The target is a bacterial cAMP-binding domain of the kind found in CRP and in the regulatory subunits of cAMP-dependent protein kinases.

Target sequence: MQVLRDHFEKIISLTDTEFSYISSFFRHRKVMKKQFILQEGDPVSHEYFVVKGCLKAYVLDSEDKTHILSFALADWWTSDYQALYTHTPSSIFLEAVVPTEIYYIAQEDKERLCAEMHKVEHFWRKKNAMGYVGLQRRILSMLTHNAKDRYEQLLQQYPALFQVVPKQDLAAFLGVSRETLSRLYSKKM

The starting binder, a 122-residue nanobody: DVQLVESGGGSVQAGGSLRLSCAASGRTISTFTVAWFRQAPGKEREFVVAIDAYAGATSYADSVKGRFTISVDNAKDTVYLQMNSLKPEDTAVYYCAALDRGGGYWSQYDYWGLGTQVTVSS

Predicted complex (target, then binder):
């Protein structure tokens, strides 16, 4: 629970009583490598926080080719946000890349908590704004940098991805072939 | 409030060694990727090395591979940079920087120390 408290306290200050109340809405789960949290077509009602490990979010095209939407490392939230907010079945798979530990909260409980505690509403407003900034940075990087530059920046910022995520998935995420990624990886050894 | 304080800089002859420290306060160091950057006079700041303080994974610039080693002591909220086989080209101000691991892809290093001078004489 300290990891979850530290995460909230980046943005808001909490008393022990306040955190105890907030944490009462969270559940805890360990998932094994390759276990699904979501599969395409599942109902989606929760948001997931990664304590340890890594999740991948992806779709399969009509030729069963994998397209990686994102990875979630420790200290990150993930879900199928389209499905969650539009009340539609999941359009993605959410799968553990390695043994992964999560906290998760029902969307209804999150909305209740936001309504009851202005601090929590403030947290999620700031978190969503920071999330939007992150998406804008990703779009700009994809539009203005080549794959080599994106690879180098990601390696400098998140070396853990390169330890835990298979090269094929990293290549798909960066928009390059596995062979091209292997050449980039060898030069950065 | 997050603060980073570097120490261990100084002057050394070529071939010598130095050990830099970066002490974090305000938050546990395991919430960050911690990196060293350096800047020589009249040059742009450049990346040296990073460590994911949570997972221990590291990445090194080519110019320092095999000579520099980064490590973390989570109990002391401190990152160390062992610099061996120093060259005059390594002369620079060395900055410790921290990136919040929750900031998303292609985020920014938002927390910076004031820097410590490393001078390598021939």
């Amino acid at each position: 629970m300290q990891v979850l408290r530290d995460h909230f306290e980046k943005i808001i200050s909490l008393t022990d009583t306040e955190f105890s109340y907030i944490s009462s809405f969270f559940r805890h789960r360990k998932v094994m490598k390759k276990q699904f949290i979501l599969q395409e077509g599942d109902p989606v009602s929760h948001e997931y926080f990664v304590v340890k490990g890594c999740l991948k979010a992806y779709v399969l095209d009509s030729e069963d080719k994998t397209h990686i939407l994102s990875f979630a490392l420790a200290d990150w939230w993930t879900s199928d946000y389209q499905a969650l907010y539009t009340h539609t079945p999941s359009s993605i798979f959410l799968e553990a890349v390695v043994p992964t530990e999560i906290y998760y909260i029902a969307q209804e409980d999150k909305e209740r908590l936001c309504a009851e505690m202005h601090k929590v509403e403030h947290f999620w407003r700031k978190k969503n704004a920071m999330g939007y900034v992150g998406l804008q940075r990703r779009i700009l990087s994809m539009l203005t940098h080549n794959a080599k530059d994106r690879y180098e920046q990601l390696l400098q910022q998140y070396p853990a991805l390169f330890q835990v995520v298979p090269k094929q998935d990293l290549a798909a995420f960066l928009g390059v072939s596995r062979e091209t990624l292997s050449r980039l990886y060898s030069k950065k050894m | 409030d997050v603060q980073l304080v570097e120490s261990g800089g100084g002057s050394v002859q070529a071939g010598g060694s130095l050990r830099l420290s970066c002490a974090a306060s305000g938050r546990t160091i395991s919430t960050f990727t911690v990196a060293w950057f350096r800047q020589a006079p009249g040059k742009e700041r450049e990346f040296v090395v990073a460590i994911d303080a949570y997972a221990g994974a590291t990445s090194y610039a080519d110019s320092v591979k095999g000579r520099f080693t980064i490590s973390v002591d989570n109990a002391k909220d401190t990152v160390y940079l062992q610099m061996n086989s120093l060259k005059p080209e390594d002369t620079a101000v060395y900055y410790c920087a921290a990136l919040d691991r929750g900031g998303g892809y292609w985020s920014q290093y938002d927390y910076w120390g004031l820097g410590t001078q490393v001078t390598v004489s021939s």

The site was largely helical, taking in the target's Arg137 to Ser141, Arg150 to Gln163 and Phe173, along with strand residues from Ser70 to Trp76. Numbering runs sequentially along each chain and follows no antibody scheme. All structures were modelled, and every effect came from comparing computed interfaces, with nothing measured. Each design was made from the incumbent, the best so far, and judged against it. Replacements were always in the binder.

Design 1 made the replacements R27Y, Y54F and Y109M. In CDR1, Arg27 had lain against the target's Lys10 despite their like charges. Tyr54 in CDR2 had touched the target's Lys52 and Ala74, and Tyr109 in CDR3 had hydrogen-bonded to the Gln156 backbone. The predicted effect was strongly negative. No reliable pose emerged, so the contacts offered no explanation.

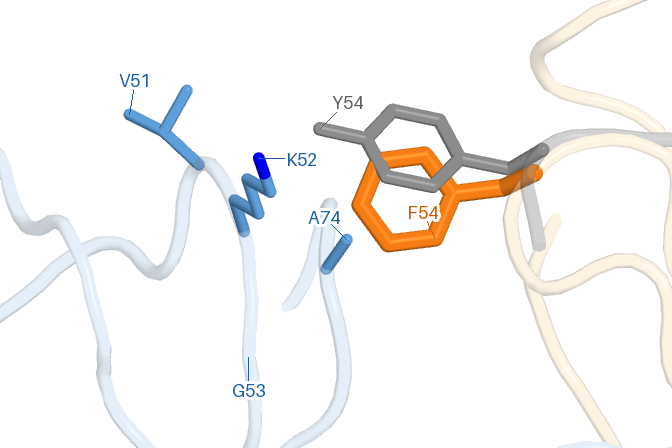
Y54F, overlaid on the earlier pose near the target's Val51, Lys52 and Ala74, with the old side chain gray, the new one orange and target residues blue. Only one of the repeated predictions is pictured each time, with dashes for its possible hydrogen bonds; only those that persist from model to model count as bonds in the text.

Design 2 changed CDR3 with G103F, S107G and Q108S. Gly103 had grazed the target's Trp76, Arg137 and Tyr158, Ser107 had made a backbone hydrogen bond to Gln157, and Gln108 had only brushed Arg137. Together they had a positive predicted effect, and this became the incumbent. Phe103 settled on the target's Met130 and Val133, Gly107 bonded through its backbone to both Gln157 and Tyr158, and Ser108 stayed peripheral. Added hydrophobic burial and a more pliable loop may both have helped.

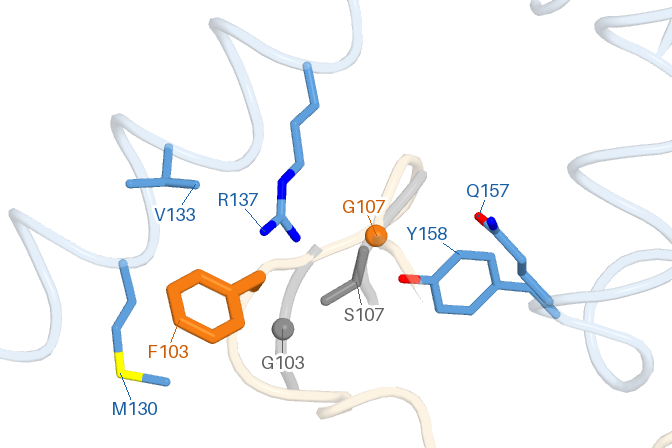
S107G and G103F with the target's Met130, Val133, Gln157 and Tyr158.

Design 3 paired R101K with G104W in CDR3. Arg101 had formed a salt bridge with the target's Asp75 and hydrogen bonds to Ala74 and Trp76, while Gly104 had bonded through its backbone to Tyr158. The predicted effect was negative and large. Lys101 kept none of those bonds, and Trp104 lay against the target's Leu69, Ser70, Gly134 and Leu135. Lysine's charge may have been no substitute for arginine's several hydrogen-bond donors, or the bulky indole may have displaced the loop.

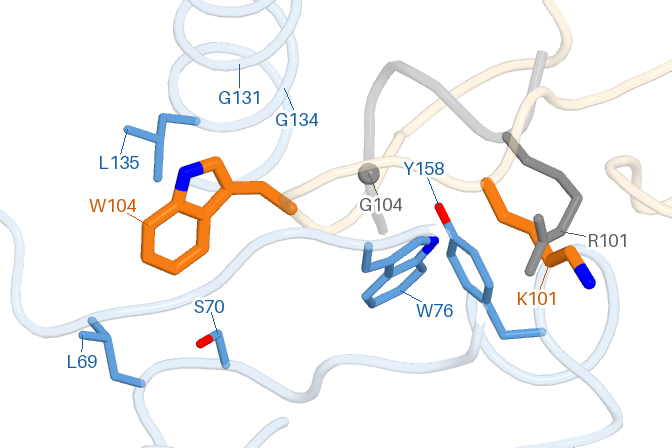
G104W and R101K near the target's Leu69, Ser70, Trp76 and Leu135.

In design 4, Y54A and L99Q replaced a CDR2 tyrosine resting on the target's Ala74 and Asp75 and a CDR3 leucine resting on Gln157 and Tyr158. The predicted effect came out negative. Ala54 made no lasting contact, and Gln99 hydrogen-bonded to the target's Gln157 backbone but left Tyr158. The binder's Arg101 also lost its salt bridge. One new hydrogen bond apparently could not repay these losses.

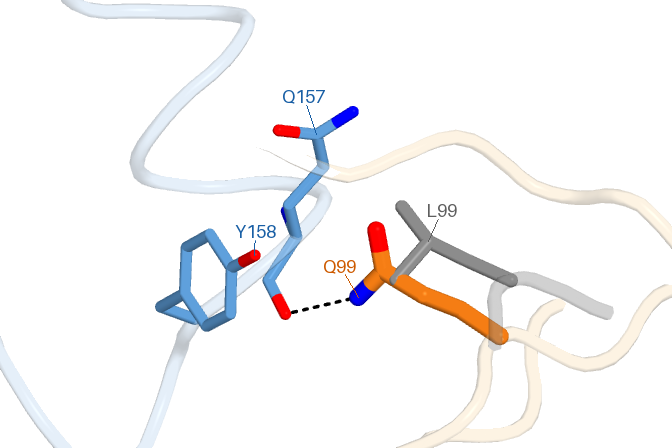
L99Q beside the target's Gln157 and Tyr158.

Design 5 combined A57V, T58L and G107Y. In CDR2, Ala57 had sat against the target's Pro159, Ala160 and Gln163, with Thr58 at the fringe of that patch. Gly107 had made backbone bonds to Gln157 and Tyr158. The predicted effect was sharply negative, and the complex could not be modelled with confidence. All three side chains grew, so crowding was a possible cause.

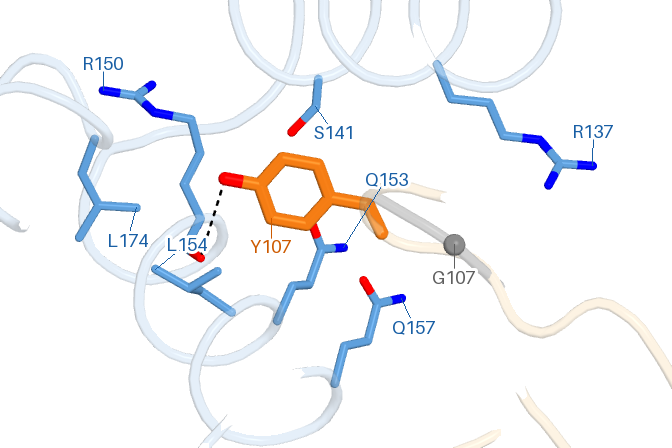
G107Y among the target's Arg137, Gln153, Leu154 and Gln157.

Design 6 introduced A55L, G104F and Y109W. Ala55 in CDR2 had scarcely reached the target's Ala160, Gly104 had offered a backbone bond to Tyr158, and Tyr109 had bonded to the Gln156 backbone and touched Gln157. The predicted effect was positive, and all three were carried forward. Leu55 met the target's Leu73, and Trp109 covered Gln156 and Gln157. Phe104 kept the backbone bond while adding contact with the target's Trp76 and Tyr158. Its ring plausibly suited these aromatic neighbours, though no replacement could be credited alone.

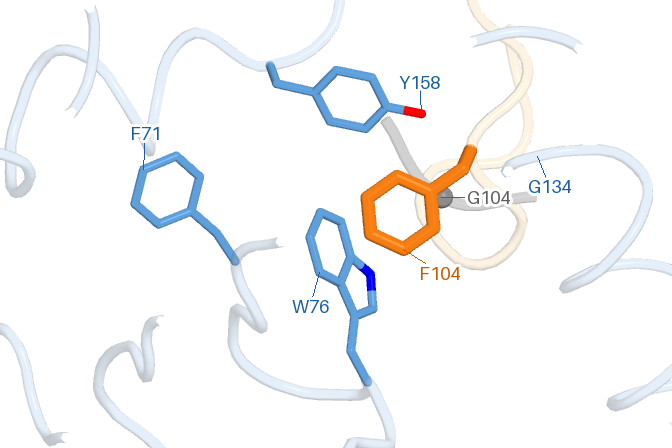
G104F with the target's Phe71, Trp76 and Tyr158.

Design 7 altered three consecutive residues with F103Y, F104L and Y105E. Phe103 had touched the target's Lys127 and Met130, Phe104 had touched Trp76 and Tyr158, and Tyr105 had lain along Met130, Val133 and Arg137. The predicted effect was essentially neutral, and the incumbent stayed. Tyr103 remained on the target's Met130, Leu104 nestled among Phe71, Trp76, Tyr158 and Phe173, and Glu105 formed a salt bridge with Arg137. Leucine seemed able to fill the hydrophobic pocket too, although gains and losses may have cancelled.

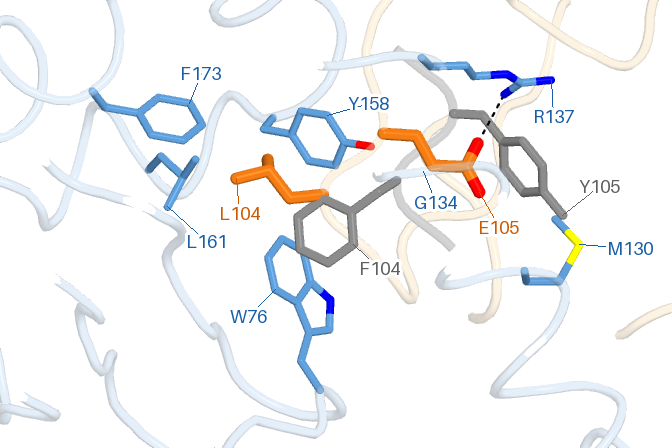
F104L and Y105E near the target's Trp76, Arg137, Tyr158 and Phe173.

Design 8 restored three starting residues through F104G, G107S and W109Y. Phe104 had rested on the target's Trp76 and Tyr158, Gly107 had skimmed Gln153 and Gln157, and Trp109 had covered Gln156 and Gln157. Here the predicted effect was negative. Ser107 hydrogen-bonded to the target's Arg137 and Gln157, and Tyr109 to the Gln156 backbone, but Gly104 retained only its backbone bond. The added polar bonds seemingly did not make up for the lost packing.

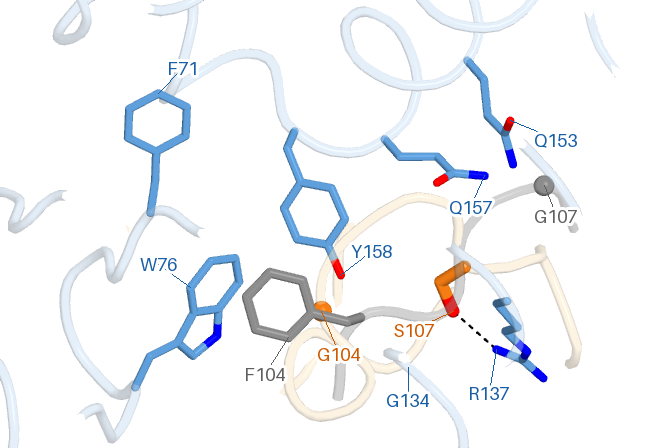
F104G and G107S with the target's Trp76, Arg137, Gln157 and Tyr158.

Design 9 carried A57G, D100N and D110A. Ala57 had contacted the target's Pro159 and Ala160, while the CDR3 residues Asp100 and Asp110 had only grazed Tyr158 and Arg137, respectively. A strongly negative predicted effect followed. Gly57 and Asn100 made only faint contact, Ala110 made none that held, and the binder's Phe103 slipped off the target's Met130. These changes hardly explained so large a drop. The aspartates may have supported the loop's shape.

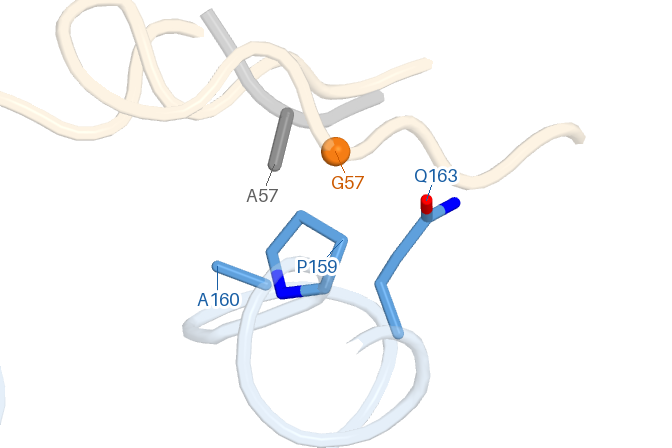
A57G next to the target's Pro159, Ala160 and Gln163.

Design 10 tried L55W, G107S and D110K. Leu55 had leaned on the target's Leu73, Gly107 had been just within reach of Gln153 and Gln157, and Asp110 had brushed Arg137. The set had a negative predicted effect. Trp55 lay on the target's Gly53, Ala160 and Val164, Ser107 made a backbone bond to Gln157, and Lys110 found no stable partner. The binder's Arg101 and Phe104 both lost interactions with the target's Trp76, suggesting that CDR3 had been reseated less favorably.

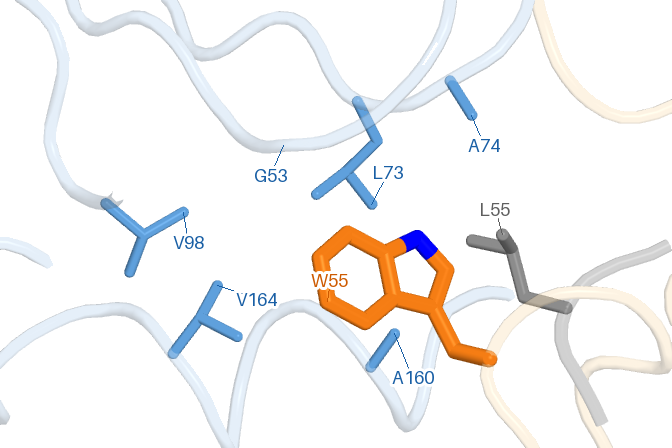
L55W near the target's Gly53, Leu73, Ala160 and Val164.

Design 11 brought in A57H, F104Y and W106E. Ala57 had touched the target's Pro159 and Ala160, Phe104 had touched Trp76 and Tyr158, and Trp106 in CDR3 had packed against Arg137, Leu154 and Phe173. The predicted effect was again negative. His57 added contact with the target's Gln163, Tyr104 left its aromatic partners to hydrogen-bond with Ser70, and Glu106 paired with Arg138 and Ser141. Trading two hydrophobic anchors for polar bonds probably cost more than it returned.

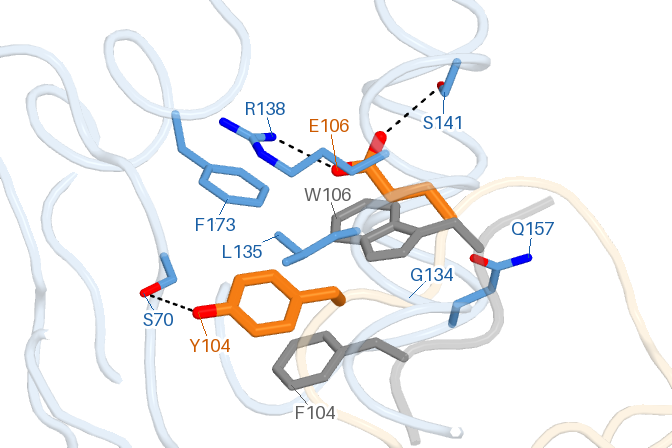
W106E and F104Y with the target's Ser70, Arg138, Ser141 and Phe173.

Design 12 repeated G107S and W109Y, this time keeping Phe104. Gly107 had made slight contact with the target's Gln153 and Gln157, and Trp109 had lain over Gln156 and Gln157. The pair's predicted effect was negative. Ser107 only brushed the target's Gln157, while Tyr109 touched it and bonded to the Gln156 backbone. Glycine's flexibility or tryptophan's broader face may have been missed. The result also meant that design 8's decline could not be pinned on F104G alone.

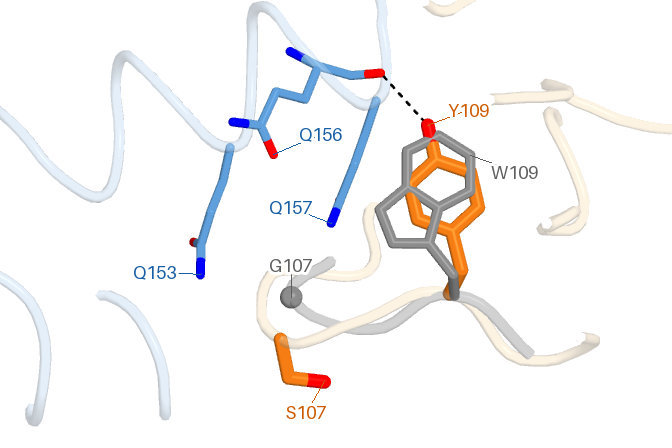
W109Y and G107S beside the target's Gln153, Gln156 and Gln157.

Design 13 coupled R101G with W109Y. Arg101 had hydrogen-bonded to the target's Ala74 and Trp76, and Trp109 had covered Gln156 and Gln157. The predicted effect was heavily negative, with no trustworthy pose. Tyr109 had been compatible with a pose in several designs, so losing the arginine was the likelier cause, in line with design 3.

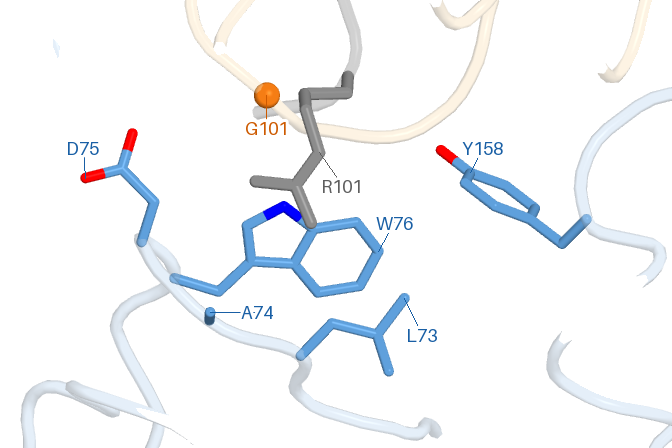
R101G near the target's Ala74, Asp75 and Trp76.

Design 14 exchanged two tyrosines through Y54R and Y105R. Tyr54 had rested on the target's Ala74 and Asp75. Tyr105 had touched Met130, Val133 and Arg137 and made a backbone bond to Tyr158. The predicted effect was positive, giving a new incumbent. Arg54 formed a salt bridge with the target's Asp75, hydrogen-bonded to the Val51 backbone and touched Val3. Arg105 kept its backbone bond but sat near the like charge of the target's Arg137. The contacts made Arg54 the more plausible source of the gain, though it was not tested alone.

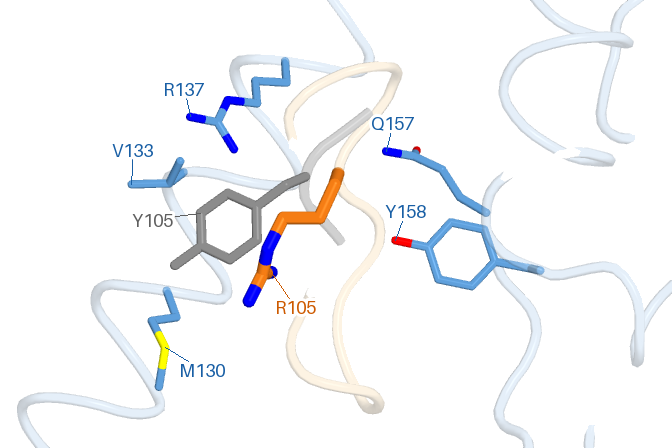
Y105R with the target's Met130, Val133, Arg137 and Tyr158.

Design 15 made W106I and S108Y. Trp106 had spanned the target's Arg137, Arg138, Ser141 and Phe173, and Ser108 had hydrogen-bonded to Arg137 and Gln157. This time the predicted effect was negative. Ile106 touched the target's Arg137, Gln153 and Leu154 but no longer Phe173, and Tyr108 lost the hydrogen bond to Arg137. Hydrophobicity without the indole's reach may have been insufficient.

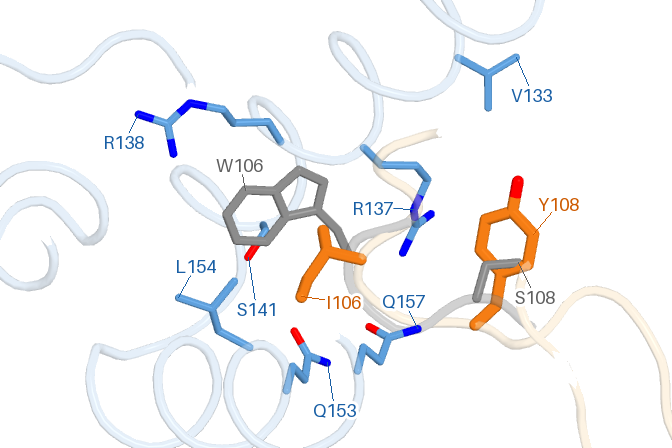
W106I and S108Y near the target's Arg137, Ser141, Leu154 and Gln157.

Design 16 combined L99S, F103G and R105Y. Leu99 had contacted the target's Gln157 and Tyr158, Phe103 had lain on Lys127, Met130 and Gly131, and Arg105 had sat near Arg137. The predicted effect was negative by a wide margin. Ser99 hydrogen-bonded to the target's Gln157, Gly103 kept only a backbone bond to Tyr158, and Tyr105 returned to Met130. Since Tyr105 had served in earlier incumbents, removing two hydrophobic side chains seemed the main cost.

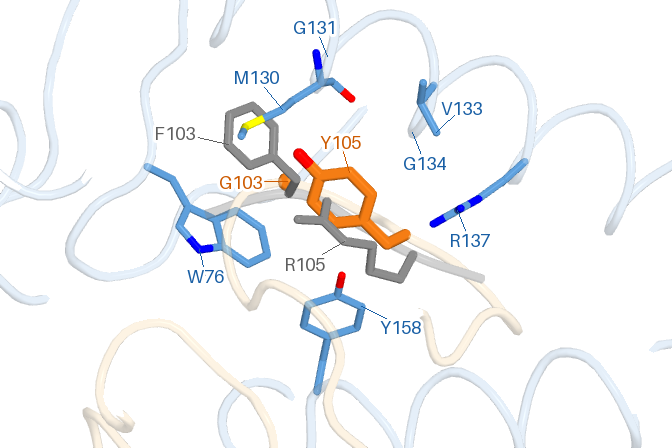
R105Y and F103G with the target's Met130, Gly131, Arg137 and Tyr158.

Design 17 introduced F104L, W106D and G107N. Phe104 had sat among the target's Phe71, Trp76, Leu154, Tyr158 and Phe173. Trp106 had reached from Arg137 to Phe173, and Gly107 had made a backbone bond to Gln157. The predicted effect was severely negative, and no dependable pose was found. Leu104 had been tolerated in design 7, so suspicion fell more on the other two replacements.

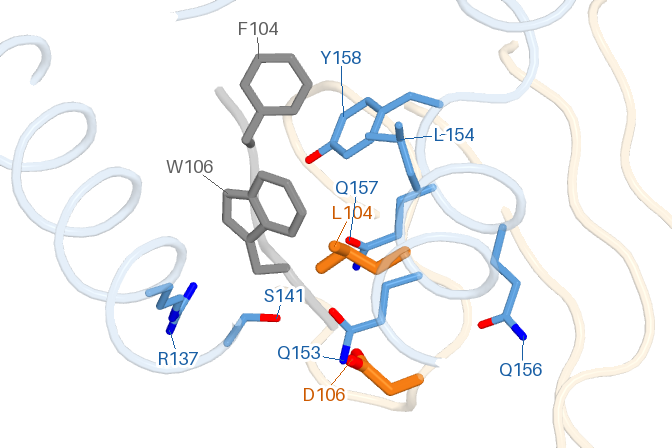
F104L and W106D, overlaid on the earlier pose near the target's Arg137, Leu154, Gln157 and Tyr158.

Design 14 was the best overall, with a confidently modelled interface predicted to be far better than the starting one. It carried Y54R, A55L, G103F, G104F, Y105R, S107G, Q108S and Y109W.

Final sequence: DVQLVESGGGSVQAGGSLRLSCAASGRTISTFTVAWFRQAPGKEREFVVAIDARLGATSYADSVKGRFTISVDNAKDTVYLQMNSLKPEDTAVYYCAALDRGFFRWGSWDYWGLGTQVTVSS

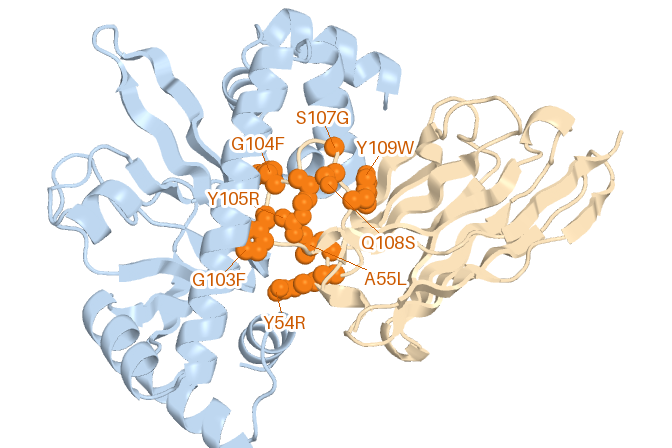
The whole final complex, with the target pale blue, the binder pale orange and side chains that differ from the start as orange spheres.

The predictions favored a hydrophobic CDR3 held by backbone hydrogen bonds to the target's Gln157 and Tyr158. The binder's Phe104 filled the pocket lined by the target's Phe71, Trp76, Leu154, Tyr158 and Phe173, where leucine also appeared acceptable. Trp106 spanned the target's Arg137 and Phe173, Phe103 covered Met130, and Leu99 and Trp109 lay against Gln157. At the target's Asp75 and the nearby backbone, the preference was for arginine at binder positions 54 and 101. Small residues accompanied the best results at 57, 107 and 108, while 105 accepted quite different side chains.

Because replacements always came in groups, these preferences remained inferences. The predictions argued against replacing Arg101 or Trp106, putting glycine, tyrosine or tryptophan at 104, enlarging Gly107, or removing Asp110. More generally, they disfavored giving up hydrophobic packing for an extra hydrogen bond.